Interviewer: The target is a Myb-like domain-containing protein from Mesangiospermae: MCTFQQSPKKTSEGSNGRTSMREFSEDEETLIAMMFKLVGKRWHLIAGRIPGRTAEEIEMYWTSKYSS

The starting antibody Fv, numbered sequentially along each chain, is: VH: QVQLVQSGAEVKKPGASVKVSCKASGYTNTLYAIHWVRQAPGQGLEWMGYIRPYDGNTNYHQNFKDRVTMTRDTSISTAYMELSRLRSDDTAVYYCARTFNFGDLWSGFDPWGQGTTVTVSS VL: DIVMSQSPSSLSASVGDRVTITCKSSQSLLHSELEINYLAWYQQKPGKSPKLLIQWADSRESGVPDRFSGSGSGTDFTLTISSLQPEDFATYYCQQFYSGWTFGQGTKLEIK

Co-folded model of the target and the binder:
């Protein structure tokens, strides 16, 4: 389907180079949350459903969202 | 919490049409669809079809595809179901319900609207 | 359409009883890659909308008491209520959403 929204290919420039990940769109965040409910921390399964995302990116996103 | 609020009861004559509205409180993204389900008095639940409000894509059960039209108005977060050429056996409570959908991933129906009673009598 | 058959069609029970309702589909509901079953259970009280209890065969929805549990895979599924409460007397429906959307005929659970 062509309706799934993803952030444009903006070069994300963390000022100190630590984060090169493209921003996560609202649709991607919703899908990650749903997939986590289904499969837990099996990041490869989650990433397999999100075009252009790796398991490492999903894990980093999740950890960052729930750090502190 | 998302709530679905439907329009009020309708009384119709055979041959008429009815249009039921279903307003979603809160947001939807591209990953939700609104389904329509009816329940005749004393009977079970019968799936009619769905619409994806974001893009207007529809899917109708074969039994209804010649008489049902599902539309939406995204500016007021409202989905519509119109059933034409009504007959007495279309008397039922009509529900809208929301699902998550992405490709082959689907959820169960949650939440449901409160239902709209449509009575078709001569 | 995938046919969904519930049993029993009605059931009388007392507060405190353990109740089991079964649902059988004419085709497997198992998503092979994710190993999840596309089956849901709903509770409906007279004059009210159905309420989602369990989705994907065994995933209890938030706010649903833990006395409700779902089990099964493939074509055979079970809803269990471990200790009936007065508010559990209702009609229960299973639903497949593997291919299209089909509800079982319902099981009416009545007070004995």

Designer: Every structure and binding outcome here is computed rather than measured.

Interviewer: The first trial is VH Asn29→His, at a CDR-H1 residue that hydrogen-bonds to target Thr30. What happens?

Designer: Predicted affinity is essentially unchanged, so Asn29 stays. Histidine finds no steady partner, and VH Leu31 loses target Phe4. Neither lost contact appears essential.

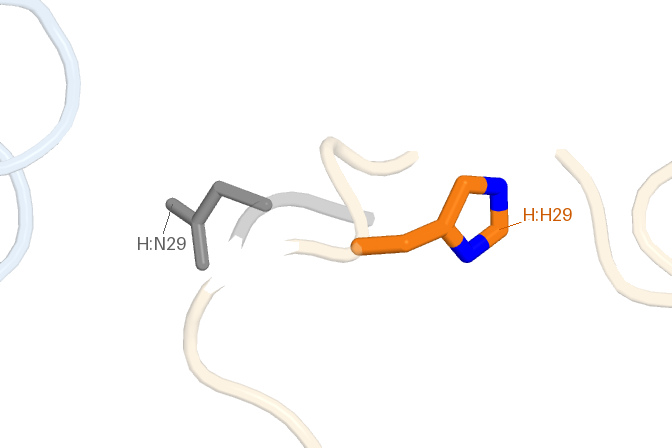
VH Asn29→His, with the old binder overlaid on the new pose, the old side chain gray and the new orange; target residues, otherwise blue, are too distant to draw. Dashes in these pictures mark polar contacts in a single prediction; the text counts only contacts that most of the models share.

Interviewer: What about VH Arg52→Tyr in CDR-H2, where arginine has no stable target contact?

Designer: Predicted binding holds level, and Arg52 remains. Tyrosine also fails to engage, suggesting a peripheral position, although VH Phe100 picks up target Thr30.

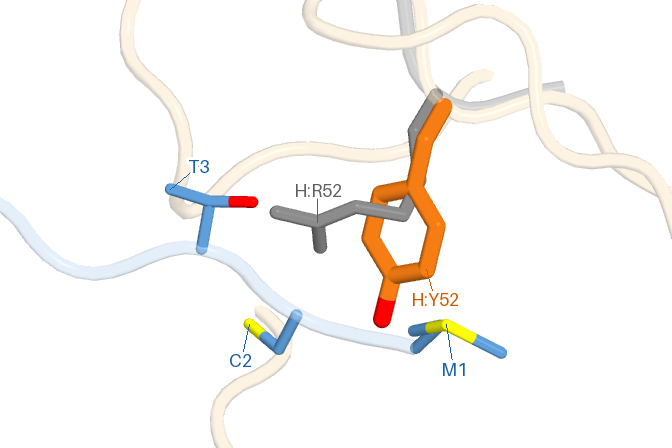
VH Arg52→Tyr, with target Met1, Cys2 and Thr3.

Interviewer: In CDR-H3, VH Phe100 rests against target Met34. How does Phe100→Tyr fare?

Designer: It is predicted to weaken binding and is dropped. No reliable pose emerges, so contacts cannot explain why. Possibly the added hydroxyl is awkward in this nonpolar setting.

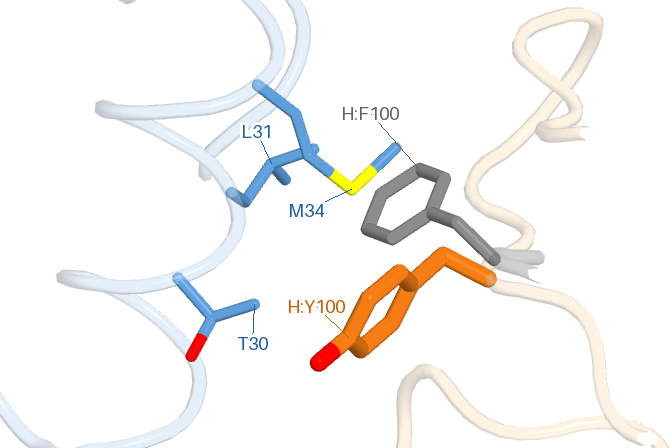
VH Phe100→Tyr, with target Thr30, Leu31 and Met34.

Interviewer: VH Leu31, in CDR-H1, touches target Phe4, Asp27 and Thr30. What does Leu31→Tyr do?

Designer: Predicted affinity is similar, so leucine stays. Tyrosine keeps target Asp27 but trades the others for target Leu31, while VL Leu34 gains a backbone hydrogen bond to target Arg42. The gains and losses may cancel.

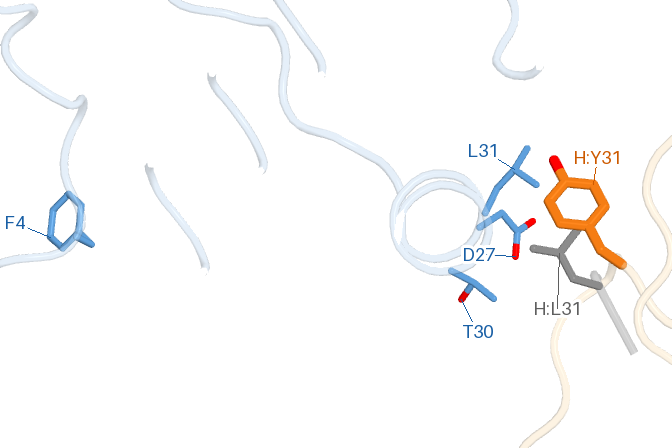
VH Leu31→Tyr, with target Phe4, Asp27, Thr30 and Leu31.

Interviewer: And VH Leu105→Asp, where the CDR-H3 leucine lies against target Met35 and Arg49?

Designer: Predicted affinity is lower, and the substitution is set aside. The pose is too uncertain to read. Aspartate might in principle pair with that arginine, but it probably sacrifices useful nonpolar packing against the methionine.

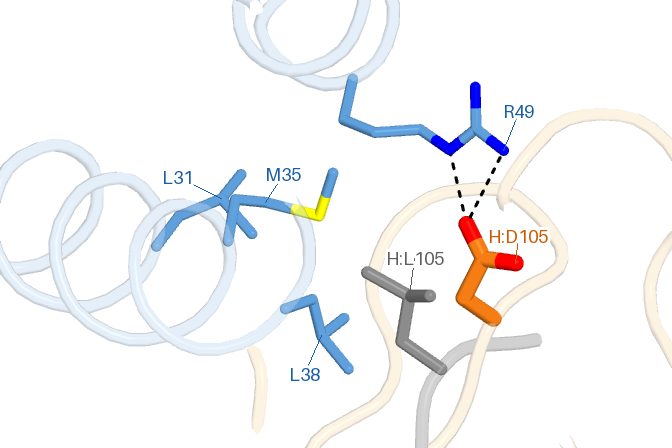
VH Leu105→Asp, with target Leu31, Met35, Leu38 and Arg49.

Interviewer: In CDR-L1, VL Ile36 contacts target Leu38. What follows from Ile36→Arg?

Designer: This is predicted to strengthen binding, and it enters the working design. Arginine still meets target Leu38, and VL Leu34 gains a backbone hydrogen bond to target Arg42. Arginine's hydrocarbon stem likely preserves the packing while offering a polar tip. The new bond alone seems insufficient, since it also appears with VH Tyr31.

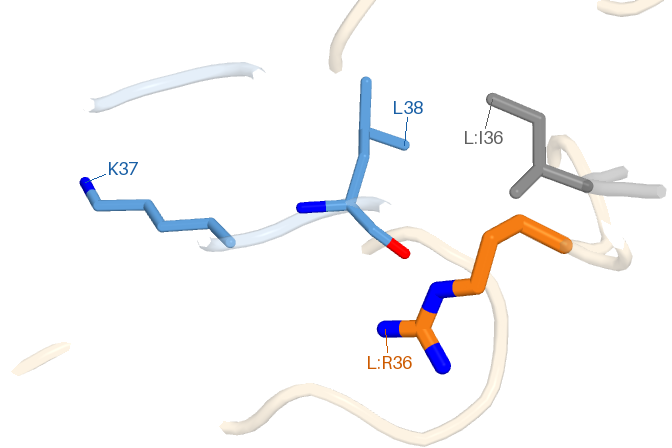
VL Ile36→Arg, with target Lys37 and Leu38.

Interviewer: On that background, what does VH Leu105→Ile do at the contact with target Met35 and Arg49?

Designer: Predicted affinity is higher, so Ile105 joins VL Arg36 in the working design. Isoleucine keeps both partners and adds target Leu38. Branching nearer the backbone may fit this helical surface better, though the pose also shifts, so the benefit need not be purely local.

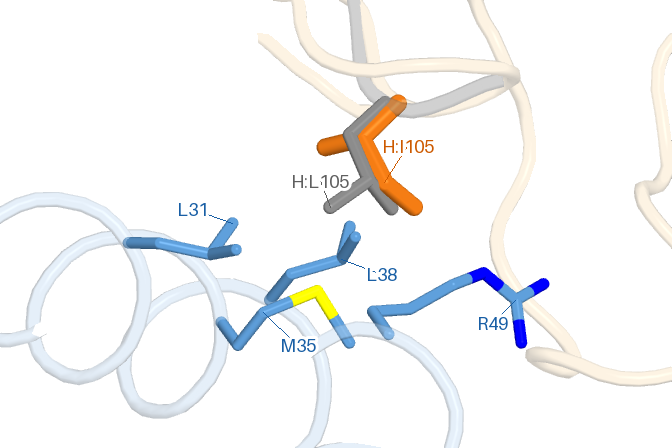
VH Leu105→Ile, with target Leu31, Met35, Leu38 and Arg49.

Interviewer: VL Arg36 now both leans on target Leu38 and hydrogen-bonds to its backbone. What about Arg36→Trp?

Designer: Predicted affinity is far lower, so arginine stays. Tryptophan touches target Leu38 without the hydrogen bond. VH Ile105 also loses that leucine, and VL Leu34 loses its bond to target Arg42. Aromatic bulk apparently cannot replace a flexible hydrogen-bond donor.

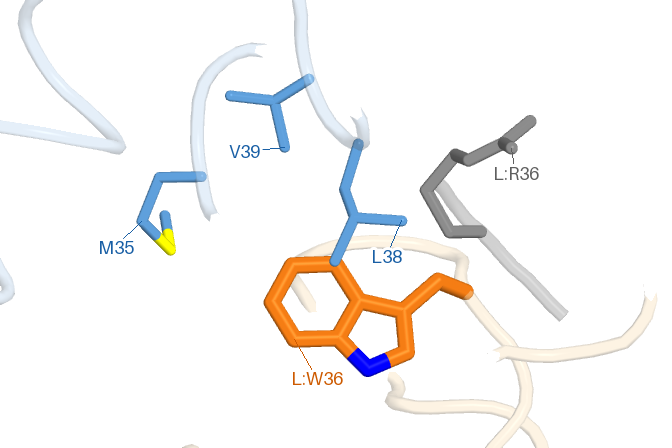
VL Arg36→Trp, with target Met35, Leu38 and Val39.

Interviewer: VL Arg36→Ile puts the starting residue back beside target Leu38. How does that compare with the working design?

Designer: It is predicted to weaken binding greatly, and arginine is again retained. Isoleucine keeps the packing, but its side chain cannot bond to the backbone, and VH Ile105 loses target Arg49. Both replacements suggest that this position benefits from more than hydrophobic contact.

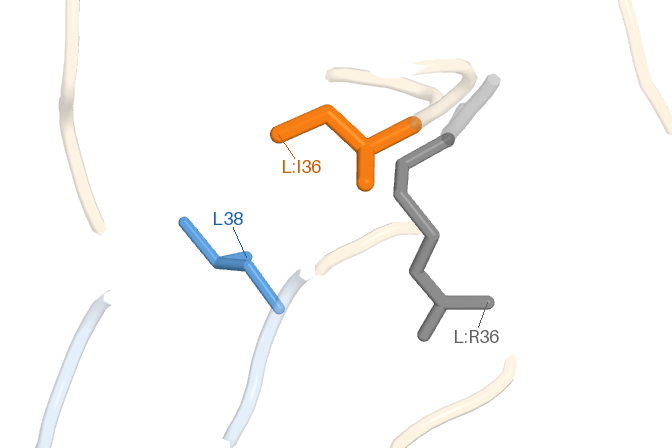
VL Arg36→Ile, with target Leu38.

Interviewer: VL His31, in CDR-L1, only grazes target Arg49 in the working design. What comes of His31→Asp?

Designer: Lower predicted affinity, so histidine stays. Aspartate makes no lasting target contact. It may be too short to reach the arginine, or disfavored near VL Glu33 and VH Asp104, acids that already pair with it.

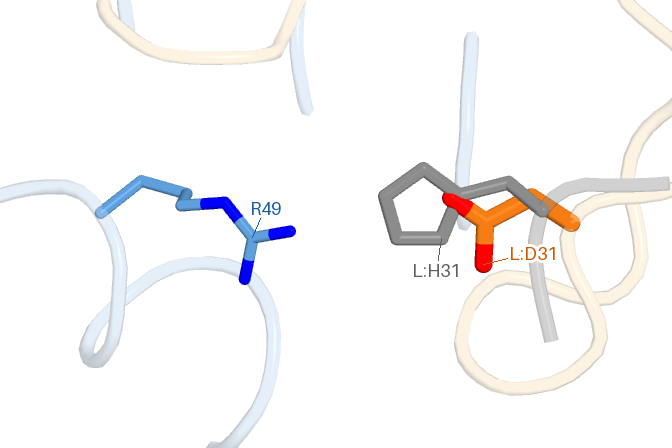
VL His31→Asp, with target Arg49.

Interviewer: VH Phe100 now sits against target Leu31 and Met34. How does Phe100→Trp do?

Designer: The substitution is predicted to weaken binding and is not kept. Tryptophan holds target Met34 but swaps target Leu31 for Thr30, while VH Phe102 gains target Arg49. The larger ring probably fits the nonpolar patch less well.

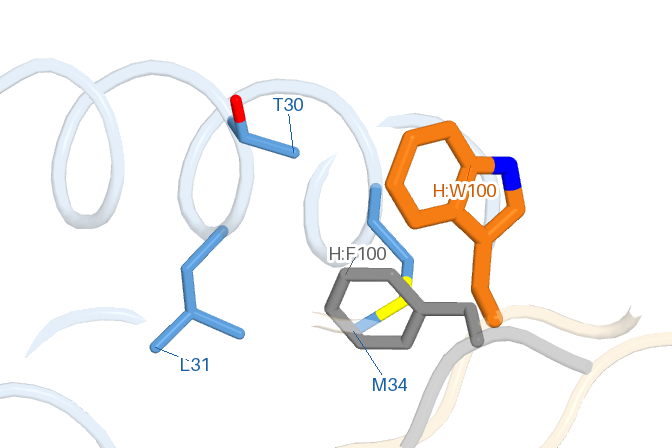
VH Phe100→Trp, with target Thr30, Leu31 and Met34.

Interviewer: What of VL Tyr38→Arg, at a CDR-L1 tyrosine that just brushes target Leu38?

Designer: Predicted affinity is lower, leaving tyrosine in place. Arginine has no steady target partner. So small a contact change explains little; perhaps the ring helps support the surrounding loops.

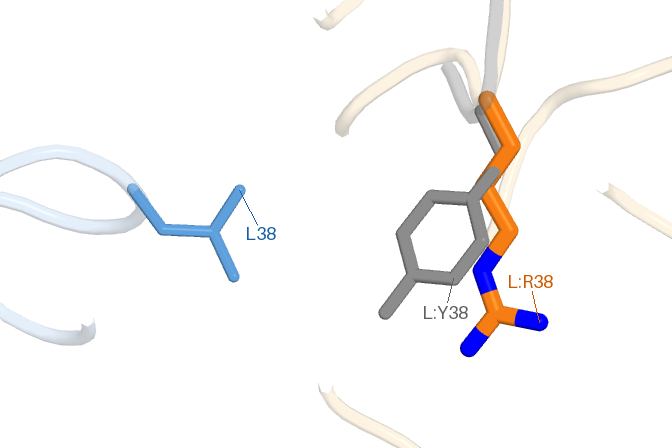
VL Tyr38→Arg, with target Leu38.

Interviewer: In the same loop, VL Glu33 touches target Leu45 and forms a salt bridge with target Arg49. What does Glu33→Asp change?

Designer: Little in predicted affinity, so glutamate remains. The shorter acid keeps the salt bridge and gives up the leucine contact, suggesting that charge pairing matters more here than length.

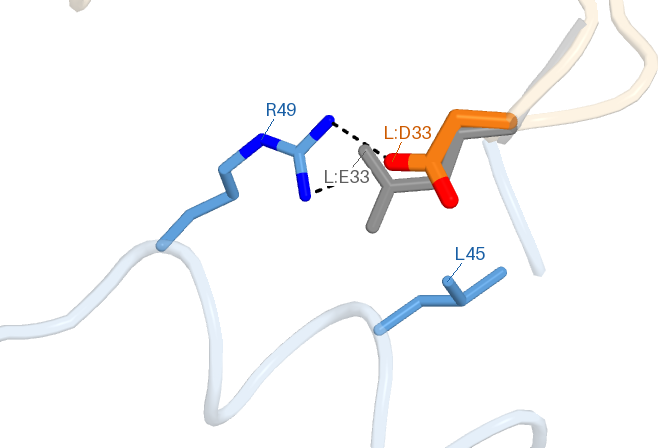
VL Glu33→Asp, with target Leu45 and Arg49.

Interviewer: Nearby, VL Glu35 forms a salt bridge with target Arg42. And with Glu35→Asp?

Designer: Binding is predicted to be about the same, and the working design stands. Aspartate only skims the arginine. That bridge may contribute little, as is common for charge pairs exposed to water.

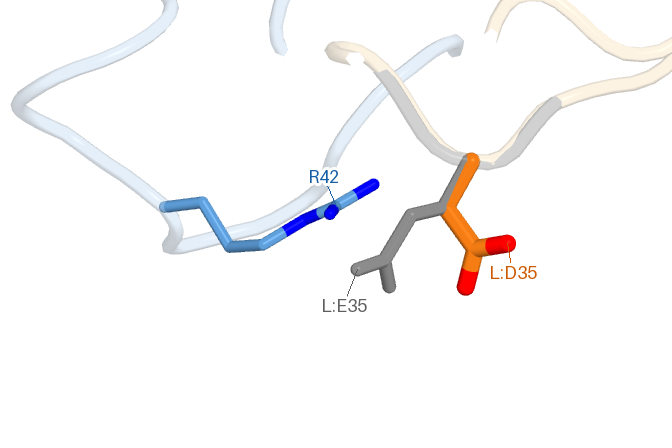
VL Glu35→Asp, with target Arg42.

Interviewer: VH Phe100→Glu replaces the ring against target Leu31 and Met34 with an acid. What is the result?

Designer: It is predicted to weaken binding, so phenylalanine stays. Glutamate keeps target Met34 and forms a salt bridge with target Lys37, but loses target Leu31. VL Trp56 also loses its contact with the methionine. The charge pair probably cannot repay the lost hydrophobic packing.

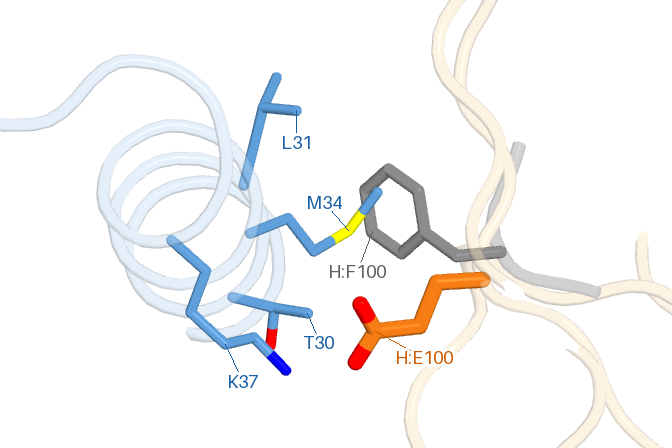
VH Phe100→Glu, with target Thr30, Leu31, Met34 and Lys37.

Interviewer: VH Leu31 now touches target Phe4, Asp27, Thr30 and Leu31. How does VH Leu31→Phe compare?

Designer: Predicted affinity hardly moves, and leucine is kept. The ring retains only target Asp27 and Thr30, while VH Ile105 loses target Arg49. As with tyrosine, the position seems tolerant of a larger side chain.

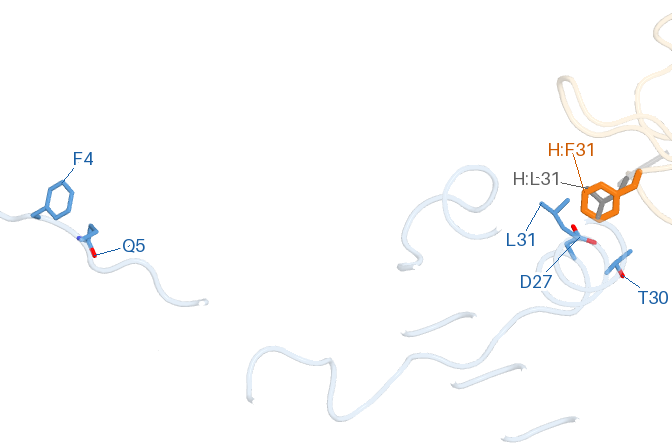
VH Leu31→Phe, with target Phe4, Gln5, Asp27, Thr30 and Leu31.

Interviewer: Which design ranks best overall?

Designer: The one carrying VL Ile36→Arg and VH Leu105→Ile. Its predicted affinity is far higher than the starting design's, and its interface is modelled with moderate confidence. Its sequence is: VH: QVQLVQSGAEVKKPGASVKVSCKASGYTNTLYAIHWVRQAPGQGLEWMGYIRPYDGNTNYHQNFKDRVTMTRDTSISTAYMELSRLRSDDTAVYYCARTFNFGDIWSGFDPWGQGTTVTVSS VL: DIVMSQSPSSLSASVGDRVTITCKSSQSLLHSELERNYLAWYQQKPGKSPKLLIQWADSRESGVPDRFSGSGSGTDFTLTISSLQPEDFATYYCQQFYSGWTFGQGTKLEIK

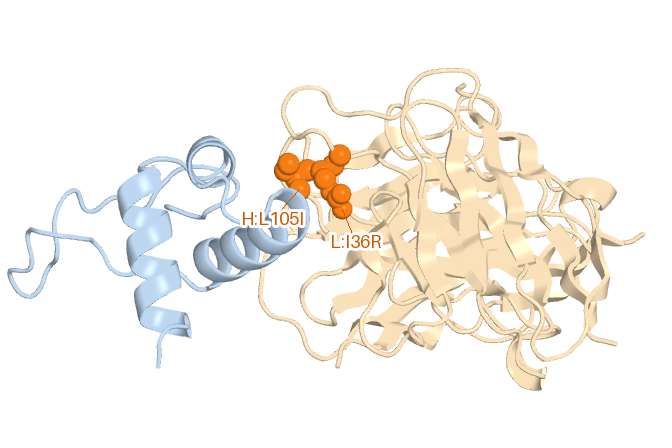
The final complex, with the target pale blue, the binder pale orange and the side chains that differ from the start as orange spheres.

Interviewer: What does this target want from a binder?

Designer: The predictions favor well-fitted nonpolar side chains over the target's helical Leu31, Met34, Met35 and Leu38. That means phenylalanine at VH 100 and isoleucine at VH 105, alongside VH Phe102 and VL Trp56, which no trial varies. At VL 36 they favor arginine, which both packs against target Leu38 and bonds to its backbone.

Around that patch, VH Asp104 and an acid at VL 33 pair with target Arg49, VL Leu34 covers target Val39 and Leu45, and VH Thr30 hydrogen-bonds to target Asp27. VH 31 accepts leucine, phenylalanine or tyrosine, and VL 35 takes either acid.

The predictions disfavor larger rings or glutamate at VH 100, aspartate at VH 105, and isoleucine or tryptophan at VL 36. They also caution against adding charge merely because an opposite charge is nearby, or treating light contacts as free to change: VL His31 and Tyr38 both outrank their charged replacements.